Side-chain changes in a minibinder against aminoglycoside N(6')-acetyltransferase type 1

Target, from Klebsiella pneumoniae: MSIQHFQTKLGITKYSIVTNSNDSVTLRLMTEHDLAMLYEWLNRSHIVEWWGGEEARPTLADVQEQYLPSVLAQESVTPYIAMLNGEPIGYAQSYVALGSGDGWWEEETDPGVRGIDQLLANASQLGKGLGTKLVRALVELLFNDPEVTKIQTDPSPSNLRAIRCYEKAGFERQGTVTTPDGPAVYMVQTRQAFERTRSVA

Starting binder, 86 residues: MPPRQRNRAAFLAVSRKSAPLSPDEAVEKLERVRERGFLTWGVFDLLAVRYVQAGRDEELEALLAYAREHNPRHERRLLAIVAEAR

Computed backbone of the complex, before any changes:
Amino acid sequence: MSIQHFQTKLGITKYSIVTNSNDSVTLRLMTEHDLAMLYEWLNRSHIVEWWGGEEARPTLADVQEQYLPSVLAQESVTPYIAMLNGEPIGYAQSYVALGSGDGWWEEETDPGVRGIDQLLANASQLGKGLGTKLVRALVELLFNDPEVTKIQTDPSPSNLRAIRCYEKAGFERQGTVTTPDGPAVYMVQTRQAFERTRSVA
Amino acid sequence: MPPRQRNRAAFLAVSRKSAPLSPDEAVEKLERVRERGFLTWGVFDLLAVRYVQAGRDEELEALLAYAREHNPRHERRLLAIVAEAR
Repeated sequence: MSIQHFQTKLGITKYSIVTNSNDSVTLRLMTEHDLAMLYEWLNRSHIVEWWGGEEARPTLADVQEQYLPSVLAQESVTPYIAMLNGEPIGYAQSYVALGSGDGWWEEETDPGVRGIDQLLANASQLGKGLGTKLVRALVELLFNDPEVTKIQTDPSPSNLRAIRCYEKAGFERQGTVTTPDGPAVYMVQTRQAFERTRSVA
Repeated sequence: MPPRQRNRAAFLAVSRKSAPLSPDEAVEKLERVRERGFLTWGVFDLLAVRYVQAGRDEELEALLAYAREHNPRHERRLLAIVAEAR
């Protein structure tokens, strides 16, 4: 894994994941200054479909209150903006699975399990490999923390694009689970599996 | 404790949009959200209130039976919500 070597000379740690392509997707921490953009993205029809549907469209105030990074941190959620060639292209988040509460992951006992969620802002970029690059960047970022043992996702069984995207990024299906949001395809990538694919790639 | 953060903004939007509706209209809207499999247990909280208000006893019993089978802790919450709504 290559981490932002051009930034280490300034004594500042930044996240930049180099992929196997010339057009790399990188992740940066989201700030409150991104919330208007995120609001607009969450109201795009291709995103609304999988983030709660028409009835769940948030207002700007909802997004400003609920996606504020300090508020997300109270729930052990870290928000990111995905970047391609200097332009924001998506939102991603990671969460700590252990202790999620509200019926989520109640059987989890490993503090090293992280979950992820993501979206691409532009509908024209769907199905062109950018989602896979985003997910790979997020996986690499998370496994840079030695405490992380496994990364999980829980796409809807009907979201075939997401499921295939995760498979291409190295996730394996473990079966269908019941979640507070209904049934999901539980998918994982272990640290061991991640390390095997890096040595081949 | 509030709903899991990744769904909170969406849940608040559903709650706000359904709040001014008549009980029957709210049930129809909330059942569409439920059918998508999103925000299930939060939607159940809202639906329980509206089923009581709309006199939808069979639907309420089905909701409680589902919760009893799949999330008994949340069934206890739903029973409290129903009692308060009555």

The target site combines acidic residues (Glu55, Asp62, Glu75, Asp117, Asp154, Asp181) with aromatic ones (Trp51, Tyr95, Trp104). The binder's N-terminal loop reaches target Asp117, its first helix runs past target Ala56 and Gln66, its second faces target Glu55, and its third begins against target Pro180. All structures are computed, as is every judgment of a change's effect on binding; nothing is measured. Each round modifies the reference, meaning the best design so far.

1. Changing binder Pro3 to Asp, Arg8 to Trp, Leu39 to Asn and Glu58 to Asp is predicted to weaken binding. In the reference, Arg8 on helix 1 hydrogen-bonds to target Gln66, loop residue Leu39 grazes target Pro180 and Asp181, and the other two make no lasting contact. The variant cannot be placed reliably on the target, so the loss cannot be traced to any one change.

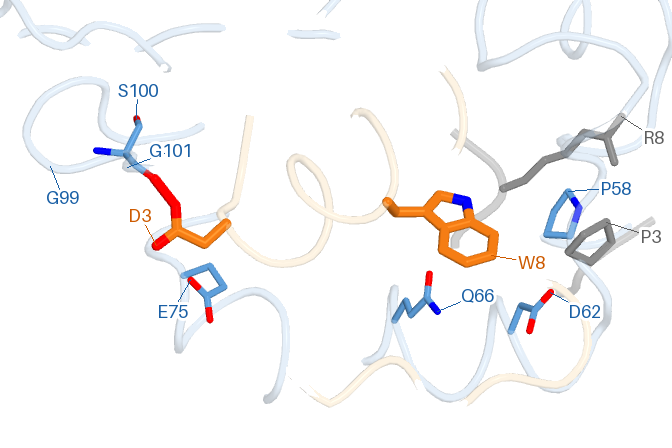
Pro3 to Asp and Arg8 to Trp, with the old binder laid onto the new pose, old side chains in gray, new ones in orange, and target residues including Asp62, Gln66 and Glu75 in blue. Here and below, any dashes link polar atoms that lie close in one sampled model; the text goes by what most predictions agree on, which may be fewer bonds.

2. With binder Val33 to His, predicted affinity falls. Valine on helix 2 rests against target Glu55, whereas the variant has no dependable pose. The larger, more polar ring may fit poorly in this space. The starting design remains the reference.

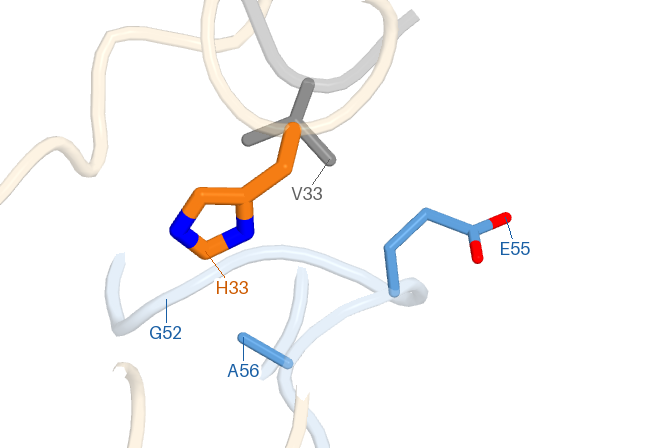
Val33 to His, with target Gly52, Glu55 and Ala56.

3. Binder Lys17 to Arg is predicted to improve binding. Lysine on helix 1 hydrogen-bonds to the target backbone at Glu54 and Arg57. Arginine bonds to the backbone at Glu55 and Arg57 and also lies against Arg57. Its broad guanidinium group, with several hydrogen-bond donors, probably spans this stretch better. Arg17 is carried forward.

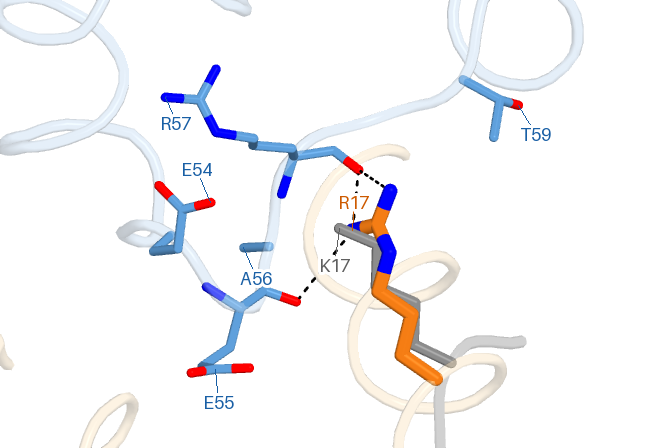
Lys17 to Arg, with target Glu54, Glu55 and Arg57.

4. The binder takes Pro2 to Tyr, Pro3 to Asp, Gln5 to Arg and Trp41 to Phe, and the modelled interaction gets stronger. In the N-terminal loop, position 5 trades target Leu72 and Gln93 for contact with Tyr95 and a hydrogen bond to Ser100. Binder Tyr2 brushes target Trp104, Pro180 and Asp181, while Asp3 brings a potentially repulsive charge near that same aspartate. On helix 3, Phe41 keeps tryptophan's packing and backbone hydrogen bond with target Pro180, and rests against Thr179 instead of bonding to its backbone. The contributions cannot be separated, and all four changes enter the reference.

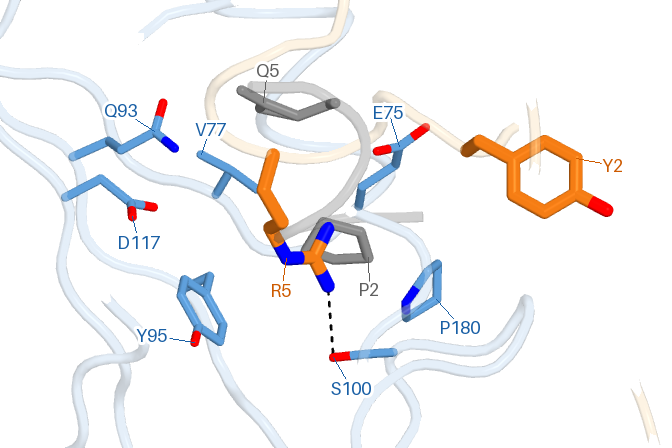
Gln5 to Arg and Pro2 to Tyr, with target Gln93, Tyr95, Ser100 and Pro180.

5. For binder Arg8 to His, Leu12 to Ala, Arg17 to Met and Phe41 to Ala, the predicted effect is negative. At position 8, a salt bridge to target Glu75 becomes a hydrogen bond. Ala12 no longer reaches target Asp62, Met17 loses the bond to the backbone of target Arg57, and Ala41 gives up packing against target Thr179 and Pro180. The pose shifts, and several of these losses may contribute.

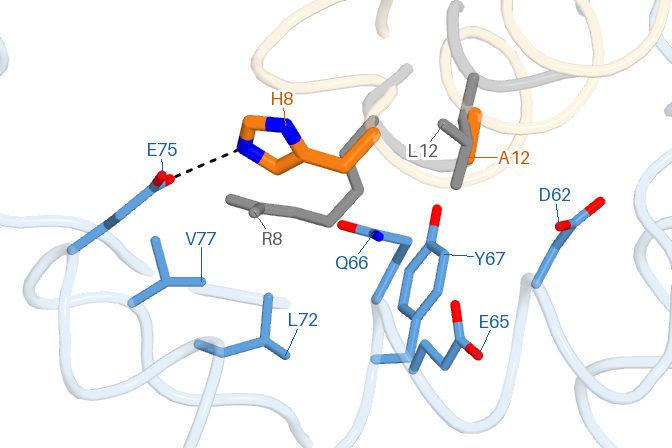
Arg8 to His and Leu12 to Ala, with target Asp62, Gln66 and Glu75.

6. Binder Arg36 to Lys leaves predicted affinity about the same. Arginine on helix 2 only skims target Glu49 and Gly53, and lysine finds no steady partner, so there is apparently little to lose. The change is not kept.

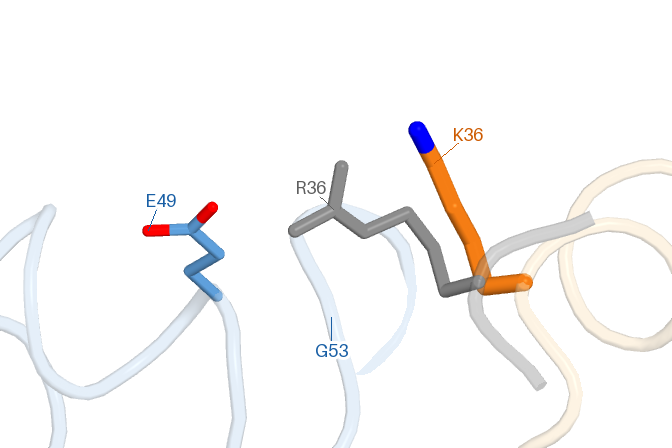
Arg36 to Lys, with target Glu49 and Gly53.

7. Returning binder Arg17 to Lys is predicted to impair binding. Lysine keeps the bond to the target backbone at Arg57 and adds one at Glu54, so local contacts do not explain the result. The pose shifts, however, and binder Arg6 loses contact with target Trp51 and Tyr67. The preference for arginine agrees with round 3, and Arg17 stays.

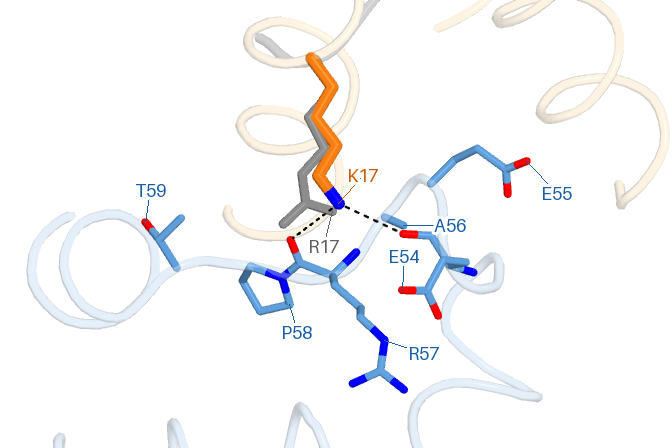
Arg17 to Lys, with target Glu54, Glu55 and Arg57.

8. With binder Arg8 to Glu and His70 to Gln, the modelled interaction is essentially unchanged in strength. Glu8 still touches target Gln66 but loses Tyr67, Leu72 and the salt bridge to Glu75. On helix 4, Gln70 hydrogen-bonds to target Thr178, which histidine scarcely reaches. The pose moves, and gains may offset losses, though neither change is tested alone. The reference stands.

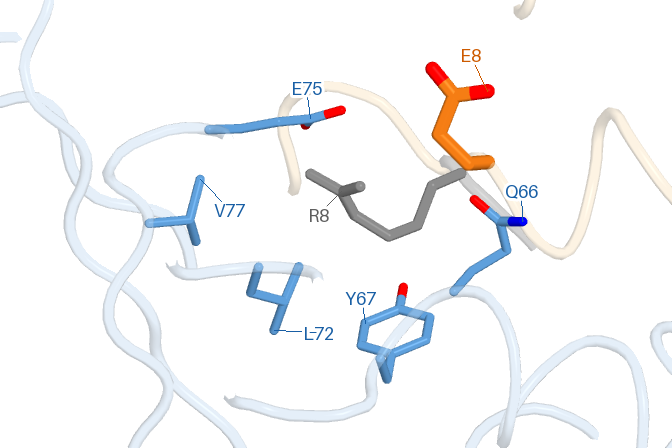
Arg8 to Glu, with target Gln66, Tyr67, Leu72 and Glu75.

9. When the binder takes Arg6 to Leu and Arg36 to Lys, predicted affinity rises. Loop residue Arg6 forms salt bridges with target Asp117 and Asp154. Leucine gives these up, stays against target Trp51 and Asp117, and adds Tyr91, Gln118 and Leu119, suggesting that this partly hydrophobic pocket suits a branched nonpolar side chain. In the new complex, neighbouring binder Arg5 pairs with both aspartates. Lys36 touches target Gly52, but that change alone is neutral in round 6, so Leu6 is the likelier source of the gain. Both are carried forward.

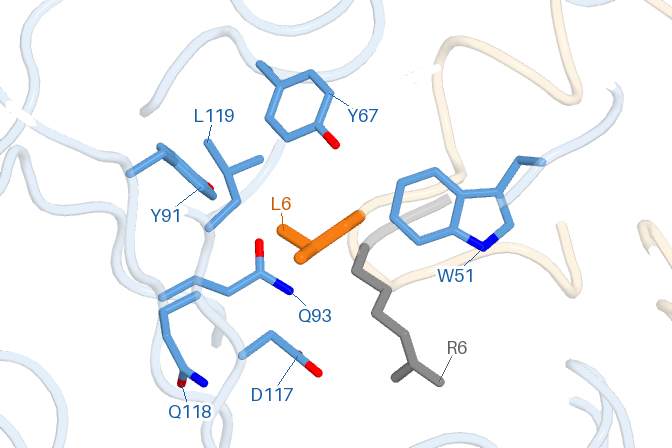
Arg6 to Leu, with target Trp51, Tyr91, Asp117 and Leu119.

10. Together, binder Tyr2 to Phe, Arg5 to Ala, Phe38 to Pro and Phe41 to His are predicted to weaken binding greatly. No reliable pose emerges. Alanine cannot reproduce the salt bridges from Arg5 to target Asp117 and Asp154, and proline removes a loop ring that covers target Trp51, Gly52 and Ala56. These are plausible costs, but positions 2 and 41, both against target Pro180 in the reference, change too.

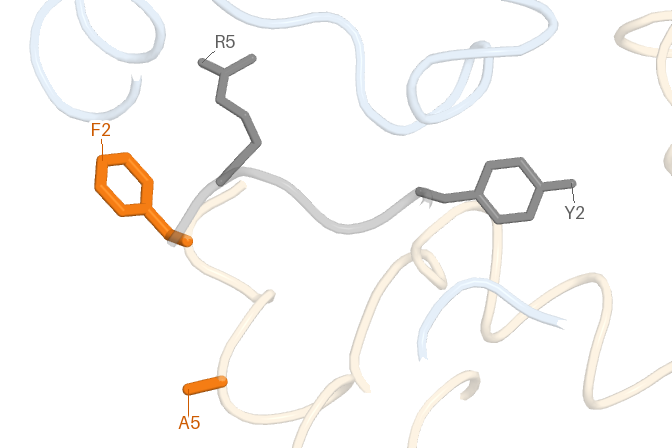
Arg5 to Ala and Tyr2 to Phe, with the old binder laid onto the new pose and no target residue close enough to draw.

11. For binder Phe41 to His alone, the predicted effect is strongly negative. Histidine retains the packing and backbone hydrogen bond with target Pro180 but loses Thr179. Elsewhere, binder Arg5 parts from target Tyr95 and Trp104. A large hydrophobic ring seems to anchor helix 3 better than a smaller polar one, and this change could account for much of the loss in round 10.

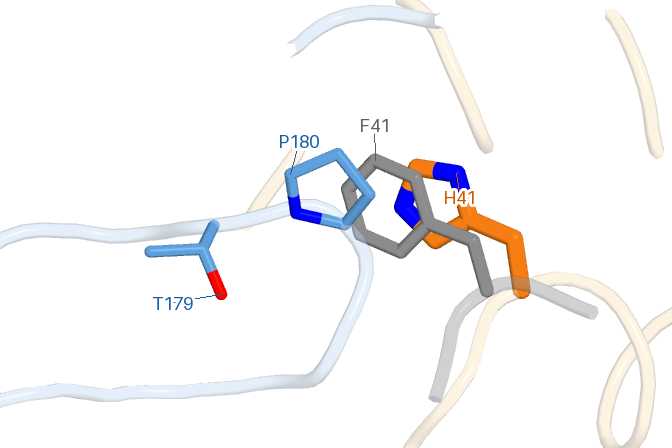
Phe41 to His, with target Thr179 and Pro180.

12. After binder Arg4 to Trp, Asn7 to His, Lys36 to Gln and Phe41 to Ser, predicted affinity falls sharply. In a shifted pose, Trp4 meets target Trp104 and Asp181 but lacks arginine's salt bridges to Glu75 and Asp102. His7 loses a hydrogen bond to target Asp181, while Gln36 gains one to the backbone of target Gly52. Ser41, like histidine, misses target Thr179, so the lost charge pairs need not be the main cause.

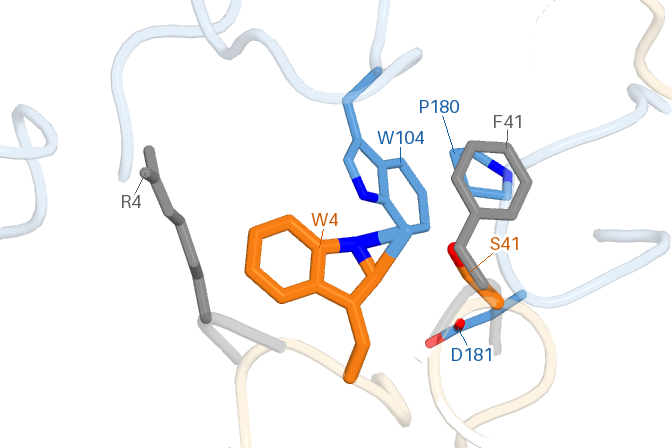
Arg4 to Trp and Phe41 to Ser, with the old binder laid onto the new pose beside target Trp104, Pro180 and Asp181.

13. With binder Met1 to Tyr, Ala13 to Val, Phe38 to Val and Phe41 to Met, the modelled interaction gets much weaker. The pose shifts, position 1 leaves target Gln66 to bond with the backbone of Asp117 and Gln118, and Val13 settles against target Ala56, Pro58 and Asp62. However, Val38 keeps only target Trp51, and Met41 only target Pro180. The new contacts may fail to compensate for removing two aromatic rings.

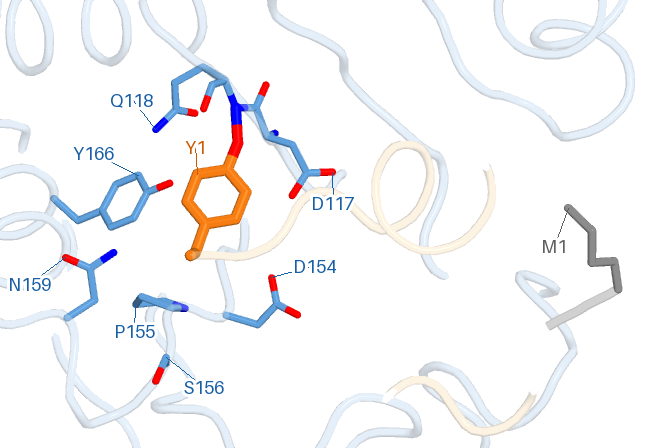
Met1 to Tyr, with the old binder laid onto the new pose beside target Asp117, Gln118, Pro155 and Tyr166.

14. Changing binder Arg4 to Leu, Leu6 to Arg, Asn7 to Tyr and Arg16 to Tyr is predicted to impair binding severely. The variant's placement is uncertain, so only the old contacts offer clues. The changes remove the pocket leucine, the asparagine bonded to target Asp181, and the arginines paired with target Glu75 and Asp102 (position 4) and Asp62 and Glu65 (position 16). Their individual costs are unresolved.

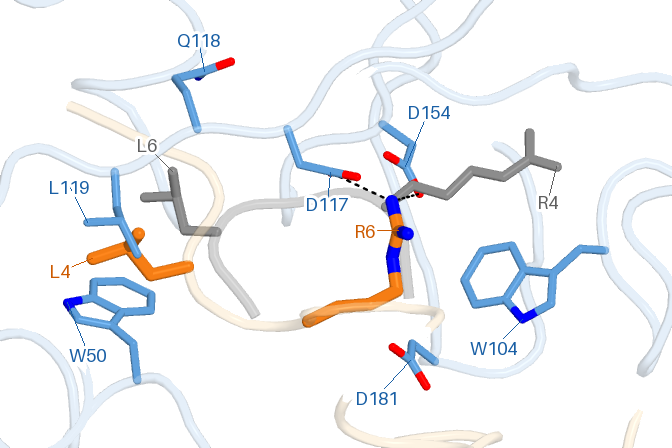
Leu6 to Arg and Arg4 to Leu, with the old binder laid onto the new pose beside target Trp104, Asp117, Leu119 and Asp154.

The best design is that of round 9, carrying Tyr2, Asp3, Arg5, Leu6, Arg17, Lys36 and Phe41. Its predicted binding is far stronger than that of the starting design, and its interface is modelled with moderate confidence.

Final binder: MYDRRLNRAAFLAVSRRSAPLSPDEAVEKLERVREKGFLTFGVFDLLAVRYVQAGRDEELEALLAYAREHNPRHERRLLAIVAEAR

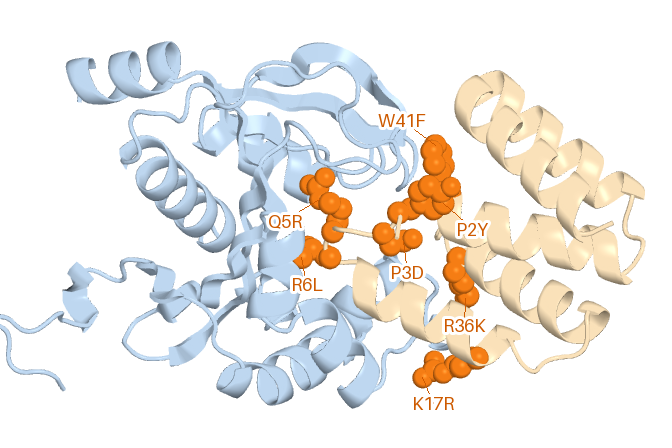
The final complex, with the target in pale blue, the binder in pale orange, and side chains that differ from the start as orange spheres.

The predictions favor a binder with hydrophobic anchors flanked by positive charge. Single changes support Phe41 against target Thr179 and Pro180, Arg17 along the target backbone near Arg57, and compact Val33 beside target Glu55. Leu6, in the pocket lined by target Trp51, Tyr91 and Leu119, is nearly as well supported. Grouped changes suggest, less firmly, keeping aromatic Phe38 over target Trp51 and arginines at binder positions 4, 5 and 16 facing the target's carboxylates. Binder position 36 accepts either arginine or lysine. The predictions disfavor histidine at 33 or 41, lysine at 17, and combinations that strip out the aromatic anchors or several salt-bridging arginines at once.